Side-chain replacements in a nanobody against a DUF4242 protein

The target is a bacterial DUF4242 domain-containing protein: MKKYIIEREIPNVGSLDPEQLREAAAKSNQALRDLGPDIQWQESFVAADKTFCVYLAKDEAIIHRHAELSGFPASKVTEICNIIGPATGAQPVDGSAGNAPG

The starting binder is a nanobody, numbered sequentially along its chain: EVQLVESGGGLVQAGGSLRLFCAASGFTYRIYSTAWLRQAPGKRREWVAMITKRGIIDYADSVKDRFTISRDNAKNTVSLQMNSLKPEDTAIYFCAAREYVRGILLPYEVHWGQGTQVTVSS

The two are predicted to dock like this:
């Protein structure tokens, strides 16, 4: 399974109240049930007029199938190759990796 | 009120062919895309094929090279030509269509038909 970030242009999505967000998530979940295990929704970041959605999926095609079934736009789909954060840079060179002679 | 009507289902022997049709009416705006899904007894509904208004086509791997989806813009119909049918293709086939609907939360509404039965005997 590959990881993707999906940008969805949805005007005023950042102004939705919790009930509206629940309804939107329910539409996404129903589409996921119809598509089976080759697609998994991880999380979505909701900005003012767009969302950034993180998915695990077999390929880009099934992400577009989800868009077709849920009604959410898939404006741009980008494969995520890696994820880094402060912990990535804060890990010490451990005795096995950094001190190993080989 | 948007209505999607599937037709063309029936009983056919393995190796045979059927053509399904999905006719759309009652929409306020344009249909952007139409998909076929199917549901066999005791199984979840699964993706079969899709065609967009721009002509982009997507097939499930299980039907690739045997099924052909096409669109007739003049009649607002989408067809699914099913060749080399197998008993595992037995299912109720549903069409689902995306309609652009201005002024709602999402730019699209997804409409479903009632389904048409396809039975493939061995």
């Amino acid at each position: 399974m590959k990881k993707y970030i999906i940008e969805r242009e949805i005007p005023n999505v950042g102004s939705l109240d919790p009930e509206q967000l629940r309804e939107a998530a329910a539409k996404s979940n129903q589409a996921l049930r119809d598509l089976g295990p080759d697609i998994q929704w991880q999380e979505s970041f909701v900005a003012a007029d767009k969302t950034f959605c993180v998915y695990l999926a077999k390929d880009e095609a099934i992400i577009h199938r989800h868009a077709e079934l849920s009604g959410f736009p898939a404006s741009k789909v980008t494969e995520i190759c890696n994820i880094i954060g402060p912990a990535t840079g804060a890990q010490p060179v451990d005795g096995s990796a950094g001190n190993a002679p080989g | 009120e948007v209505q999607l009507v599937e037709s063309g289902g029936g009983l056919v022997q393995a190796g045979g062919s059927l053509r399904l049709f999905c006719a759309a009416s009652g929409f306020t705006y344009r249909i952007y895309s139409t998909a076929w899904l199917r549901q066999a007894p005791g199984k979840r509904r699964e993706w079969v094929a899709m065609i967009t208004k721009r002509g982009i086509i997507d097939y499930a791997d299980s039907v690739k090279d045997r099924f052909t989806i096409s669109r007739d813009n003049a009649k607002n119909t989408v067809s699914l030509q099913m060749n080399s049918l197998k008993p595992e293709d037995t299912a109720i086939y549903f069409c689902a269509a995306r309609e652009y609907v201005r002024g709602i939360l999402l730019p699209y509404e997804v409409h479903w038909g009632q389904g048409t039965q396809v039975t493939v005997s061995s």

All structures and binding changes described here are computed predictions, not measurements.

The first step makes the replacement S33->Y in the binder's CDR1 loop, where serine hydrogen-bonds to target E68. The predicted effect is a reduction in binding relative to the start, which remains the running best. The variant has no reliable docked position, perhaps because a tyrosine ring cannot fit where the small serine meets the target.

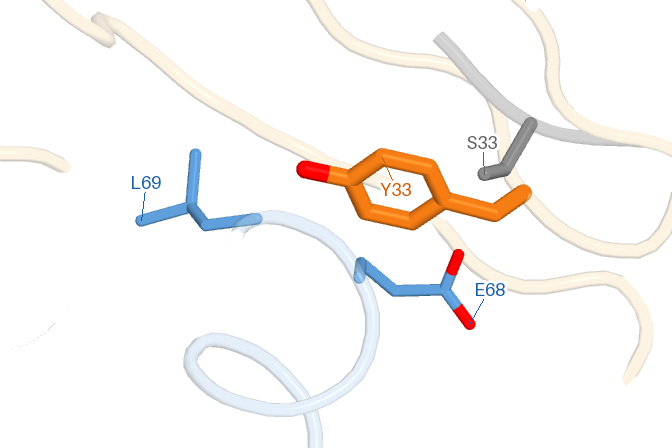
S33->Y beside target E68 and L69, with the old side chain gray, the new one orange and target residues blue. In every panel, a dashed line is a polar contact in that particular model; the text follows the consensus of the predictions, so the two can differ.

Step two combines Y32->E in CDR1 with K53->R in CDR2. Neither original residue touches the target consistently. The resulting complex is predicted to bind far more tightly, and both replacements are carried forward. The new residues also lack steady contacts, but binder R98 gains a hydrogen bond to the backbone of target F72, and binder L105 settles against target E23 and A24. The benefit seems indirect and cannot be assigned to either replacement alone.

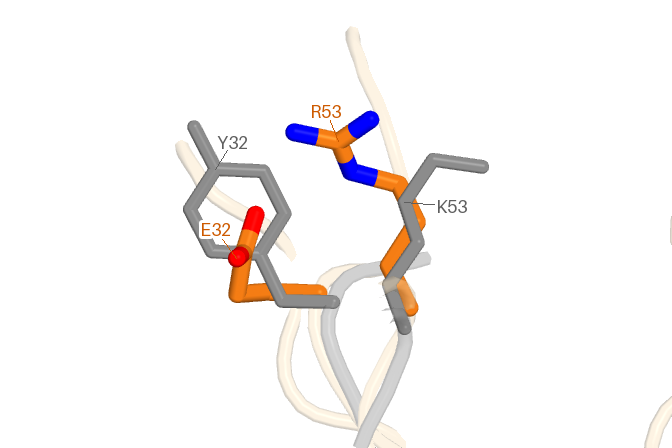
Y32->E and K53->R, with no target residue near enough to draw.

Step three pairs Y59->F in CDR2 with R98->L in CDR3. The backbone of Y59 hydrogen-bonds to target R65, while R98 lies against target E68, forms a salt bridge with it and bonds to target F72. With these replacements, binding is expected to weaken. F59 keeps the backbone bond, whereas L98 keeps only the packing, so the lost polar contacts of arginine are the likelier cause.

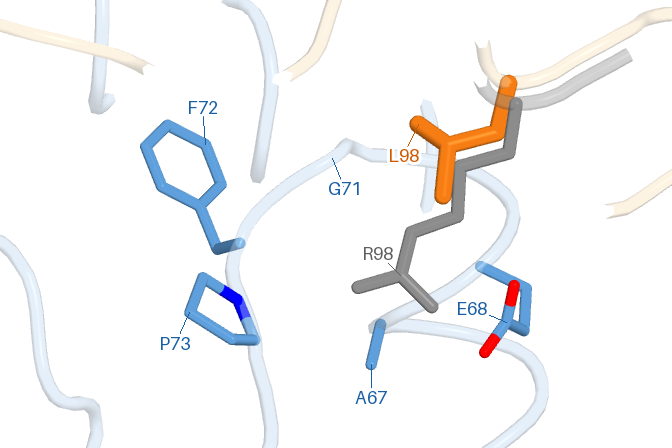
R98->L beside target E68 and F72.

Step four introduces S33->T, at the hydrogen bond to target E68, and I104->Q, at a CDR3 residue that grazes target L16 and Q20. Given this pair, the binder is predicted to bind far worse. T33 retains the bond and Q104 brushes target P11 and N12, but the binder shifts, and its R98 loses the bond to target F72. Either replacement could drive the movement.

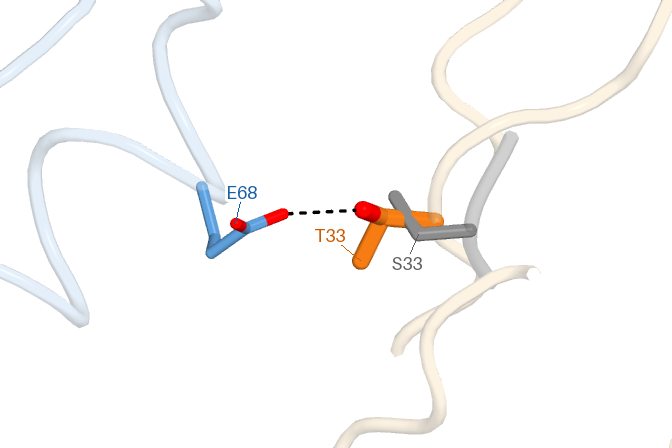
S33->T beside target E68, with the old binder laid onto the new pose.

Step five makes D58->S in CDR2 and Y108->W in CDR3. D58 forms a salt bridge with target R65, and Y108 rests on target G71 and P73. Predicted binding suffers greatly. No dependable arrangement of the complex emerges, which could reflect the missing charge, the larger ring or both.

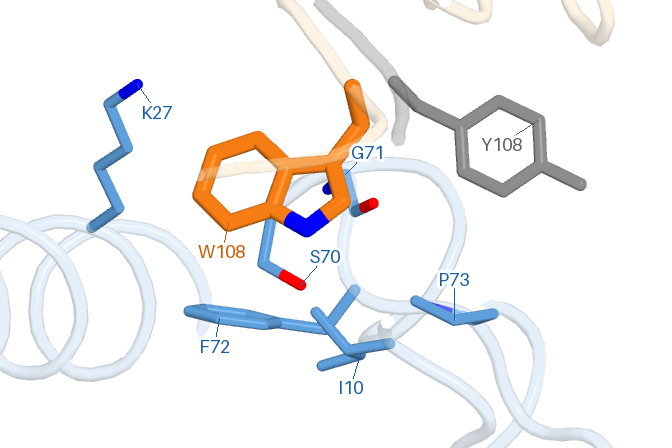
Y108->W near target G71, F72 and P73.

Step six combines R98->H, at the salt bridge to target E68, with L106->V, at a CDR3 leucine touching target I10, G71 and F72. The computed effect, judged against the running best, is a large reduction in binding. The variant cannot be placed with confidence. Both new side chains are shorter and may fail to reach their partners.

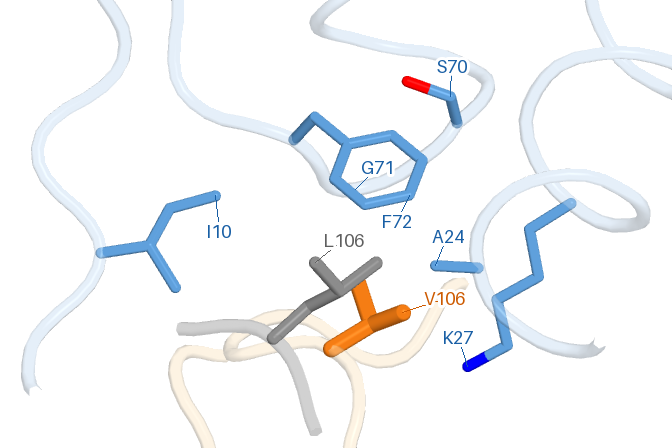
L106->V near target I10, G71 and F72.

Step seven tests Y108->P alone, replacing the ring that covers target G71 and P73. This variant is predicted to bind far less tightly than the running best. Its position on the target is unresolved. Proline offers less packing surface and restricts the backbone, so it may also distort CDR3.

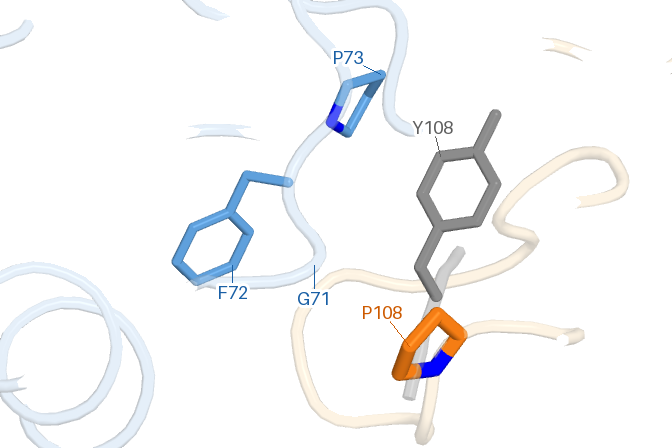
Y108->P beside target G71, F72 and P73.

Step eight makes Y100->K at a CDR3 position with no consistent target contact. With lysine here, binding is expected to improve, and the variant becomes the running best. K100 has no steady partner either, although binder framework residue R44 now touches target G36. The contacts do not clearly explain the gain.

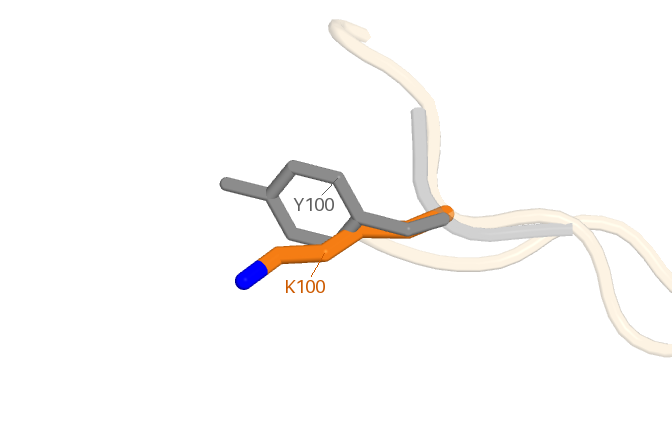
Y100->K, with no target residue near enough to draw.

Step nine pairs R98->K with L105->P. The arginine links target E68 and F72, and the leucine lies along a target helix at Q20, E23, A24 and K27. So altered, the binder is predicted to bind worse. K98 preserves the salt bridge but not the bond to F72, while P105 leaves the helix for target L16. Positive charge thus appears to reproduce only part of arginine's role, though the lost helix packing may matter as much.

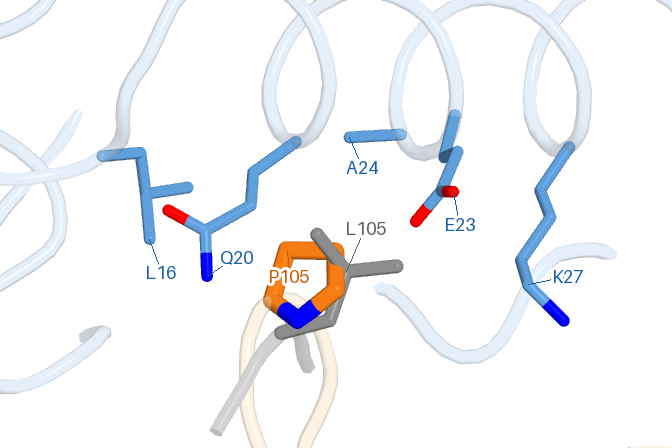
L105->P near target L16, Q20, E23, A24 and K27.

Step ten makes R98->G alone, removing the side chain that engages target E68 and F72. Modelled binding suffers severely. No trustworthy complex is obtained, which suggests that this side chain anchors the interface. Unlike leucine or lysine, glycine leaves nothing to lie against E68, and it may loosen the loop as well.

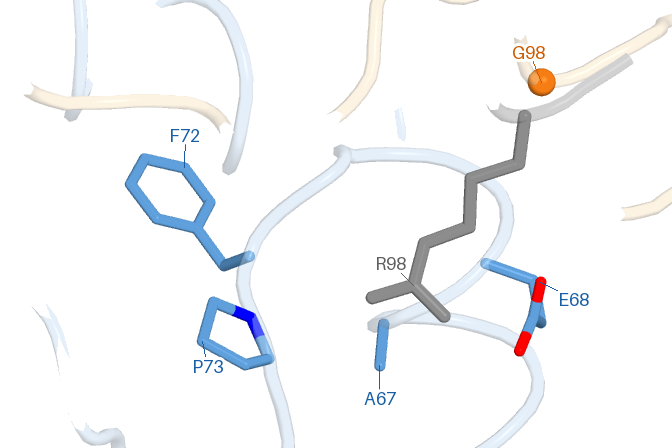
R98->G beside target A67, E68, F72 and P73.

Step eleven combines S33->T, at the hydrogen bond to target E68, with L105->F, at the contact with the target helix from Q20 to K27. The predicted effect is a large drop in binding. T33 keeps its bond and presses against E68, while F105 touches only target L16 and Q20. As in step four, binder W47 loses target E68 and binder R98 loses its bond to target F72. This recurrence hints that threonine's extra methyl group disturbs the site, although neither step isolates it.

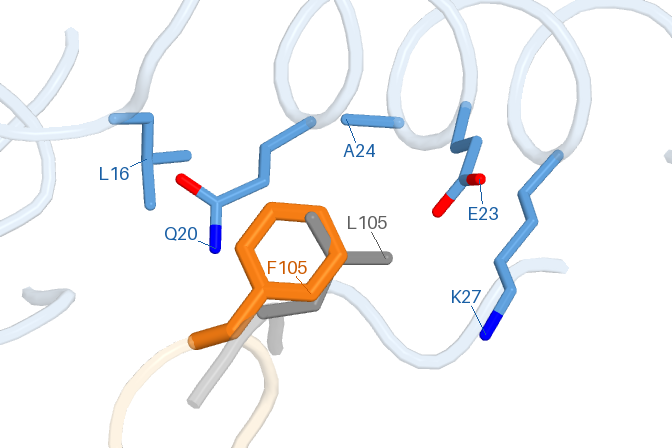
L105->F near target L16, Q20, E23, A24 and K27.

Step twelve makes R98->N and Y108->T, replacing the partner of target E68 and F72 and the ring over target G71 and P73. The complex is predicted to be less tight than that of the running best. N98 hydrogen-bonds to the side chain and backbone of E68, and T108 to the backbone of G71. These new bonds apparently do not repay the loss of a salt bridge and aromatic packing.

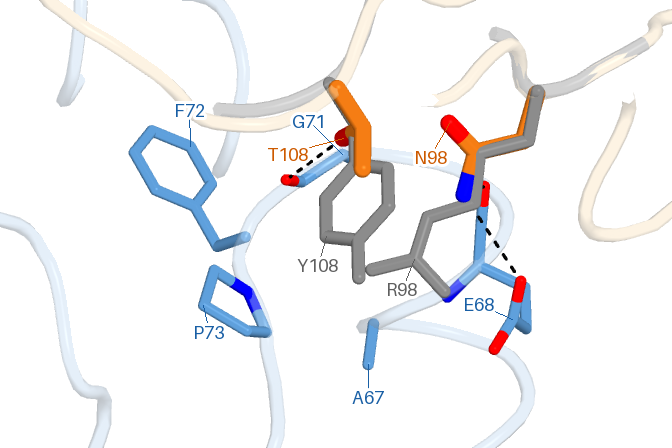
R98->N and Y108->T near target E68, G71, F72 and P73.

Step thirteen tests V110->L at a CDR3 valine that sits against target L69. If leucine is introduced, binding is expected to weaken sharply. The variant finds no convincing placement. Leucine is just one carbon larger and similarly hydrophobic, so the result suggests a closely fitted space.

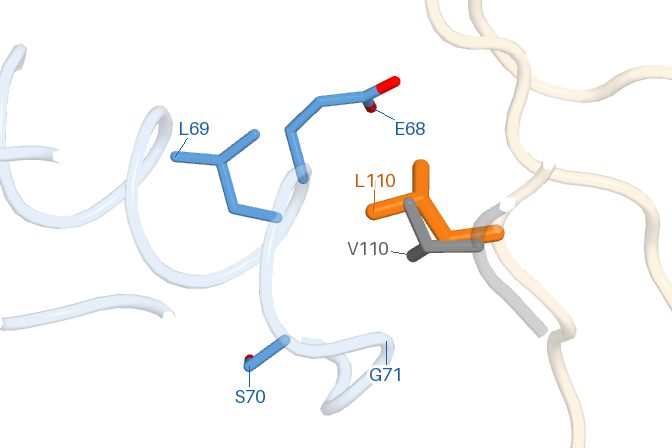
V110->L beside target E68, L69, S70 and G71.

Step fourteen makes L106->F, where leucine contacts target G71 and F72 in the running best. Given phenylalanine, the binder is predicted to bind worse. F106 reaches target A24, K27 and F72, but its binder neighbor L105 loses target E23, A24 and K27 and picks up L16. The ring probably gains its place on the helix by displacing a better-fitting side chain.

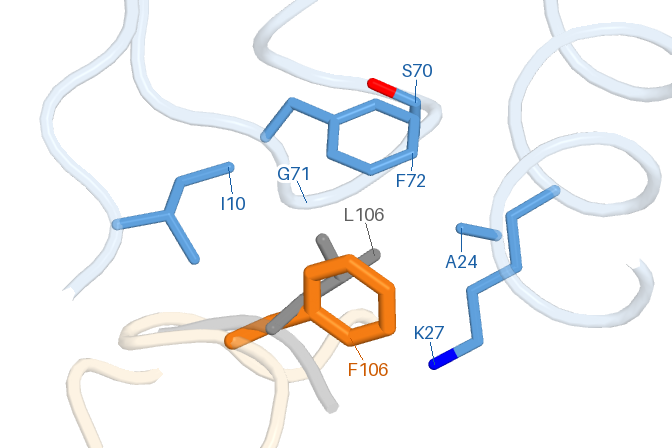
L106->F near target A24, K27, G71 and F72.

Step fifteen pairs D58->S, at the salt bridge to target R65, with V110->I, at the contact with target L69. Computed binding suffers greatly, and the docking is too uncertain to give contacts. Both the lost charge and crowding by isoleucine would fit earlier steps, but their shares cannot be separated.

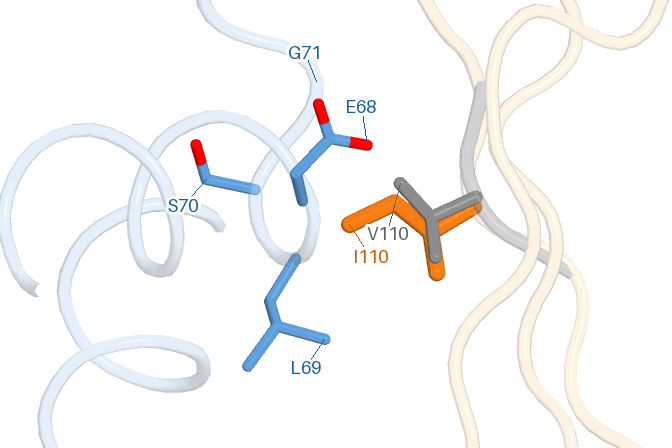
V110->I near target E68, L69, S70 and G71, with the variant laid onto the earlier design's pose.

Step sixteen combines R98->K, at the link to target E68 and F72, with L106->F, at the contact with target G71 and F72. The predicted effect is a reduction in binding. K98 holds the salt bridge without the backbone bond, F106 touches target A24 and F72, and binder L105 again loses most of its helix contact. Since L106->F alone has a similar outcome, the cost of lysine remains unclear.

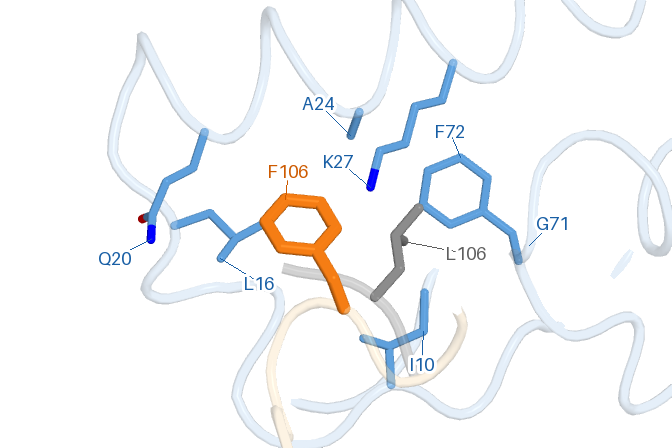
L106->F near target A24, K27 and F72.

The best design overall comes from step eight. It carries Y32->E, K53->R and Y100->K, and is predicted to bind far better than the start: EVQLVESGGGLVQAGGSLRLFCAASGFTYRIESTAWLRQAPGKRREWVAMITRRGIIDYADSVKDRFTISRDNAKNTVSLQMNSLKPEDTAIYFCAAREKVRGILLPYEVHWGQGTQVTVSS

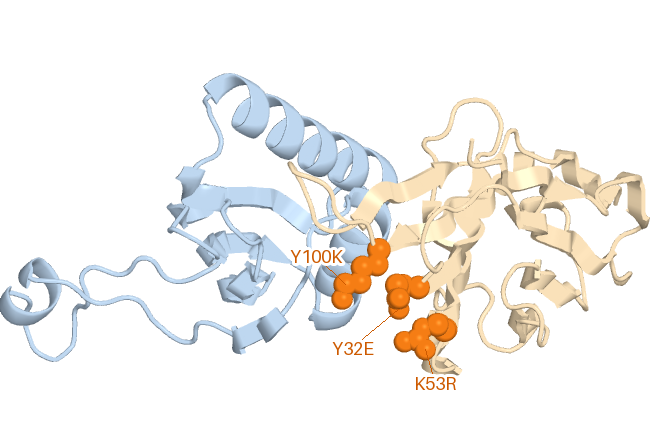
The whole final complex, with the target pale blue, the binder pale orange and side chains that differ from the start as orange spheres.

The predictions favor a binder that meets target E68 with arginine at position 98 and a small serine at 33, and probably target R65 with aspartate at 58. In CDR3 they favor closely fitted packing: L105 along the target helix from Q20 to K27, L106 and Y108 on the target loop from G71 to P73, and V110 against target L69. The binder's framework adds a salt bridge from R45 to target D34 and surrounds target L69 with L37, W47 and W112, although these positions are not varied.

The changes to avoid, by these predictions, are extra bulk at binder positions 33, 106 and 110, proline in place of the CDR3 packing residues, and loss of the arginine at 98. The favored replacements all lie outside the steady contacts, with glutamate at 32 and arginine at 53 taken together, and lysine at 100.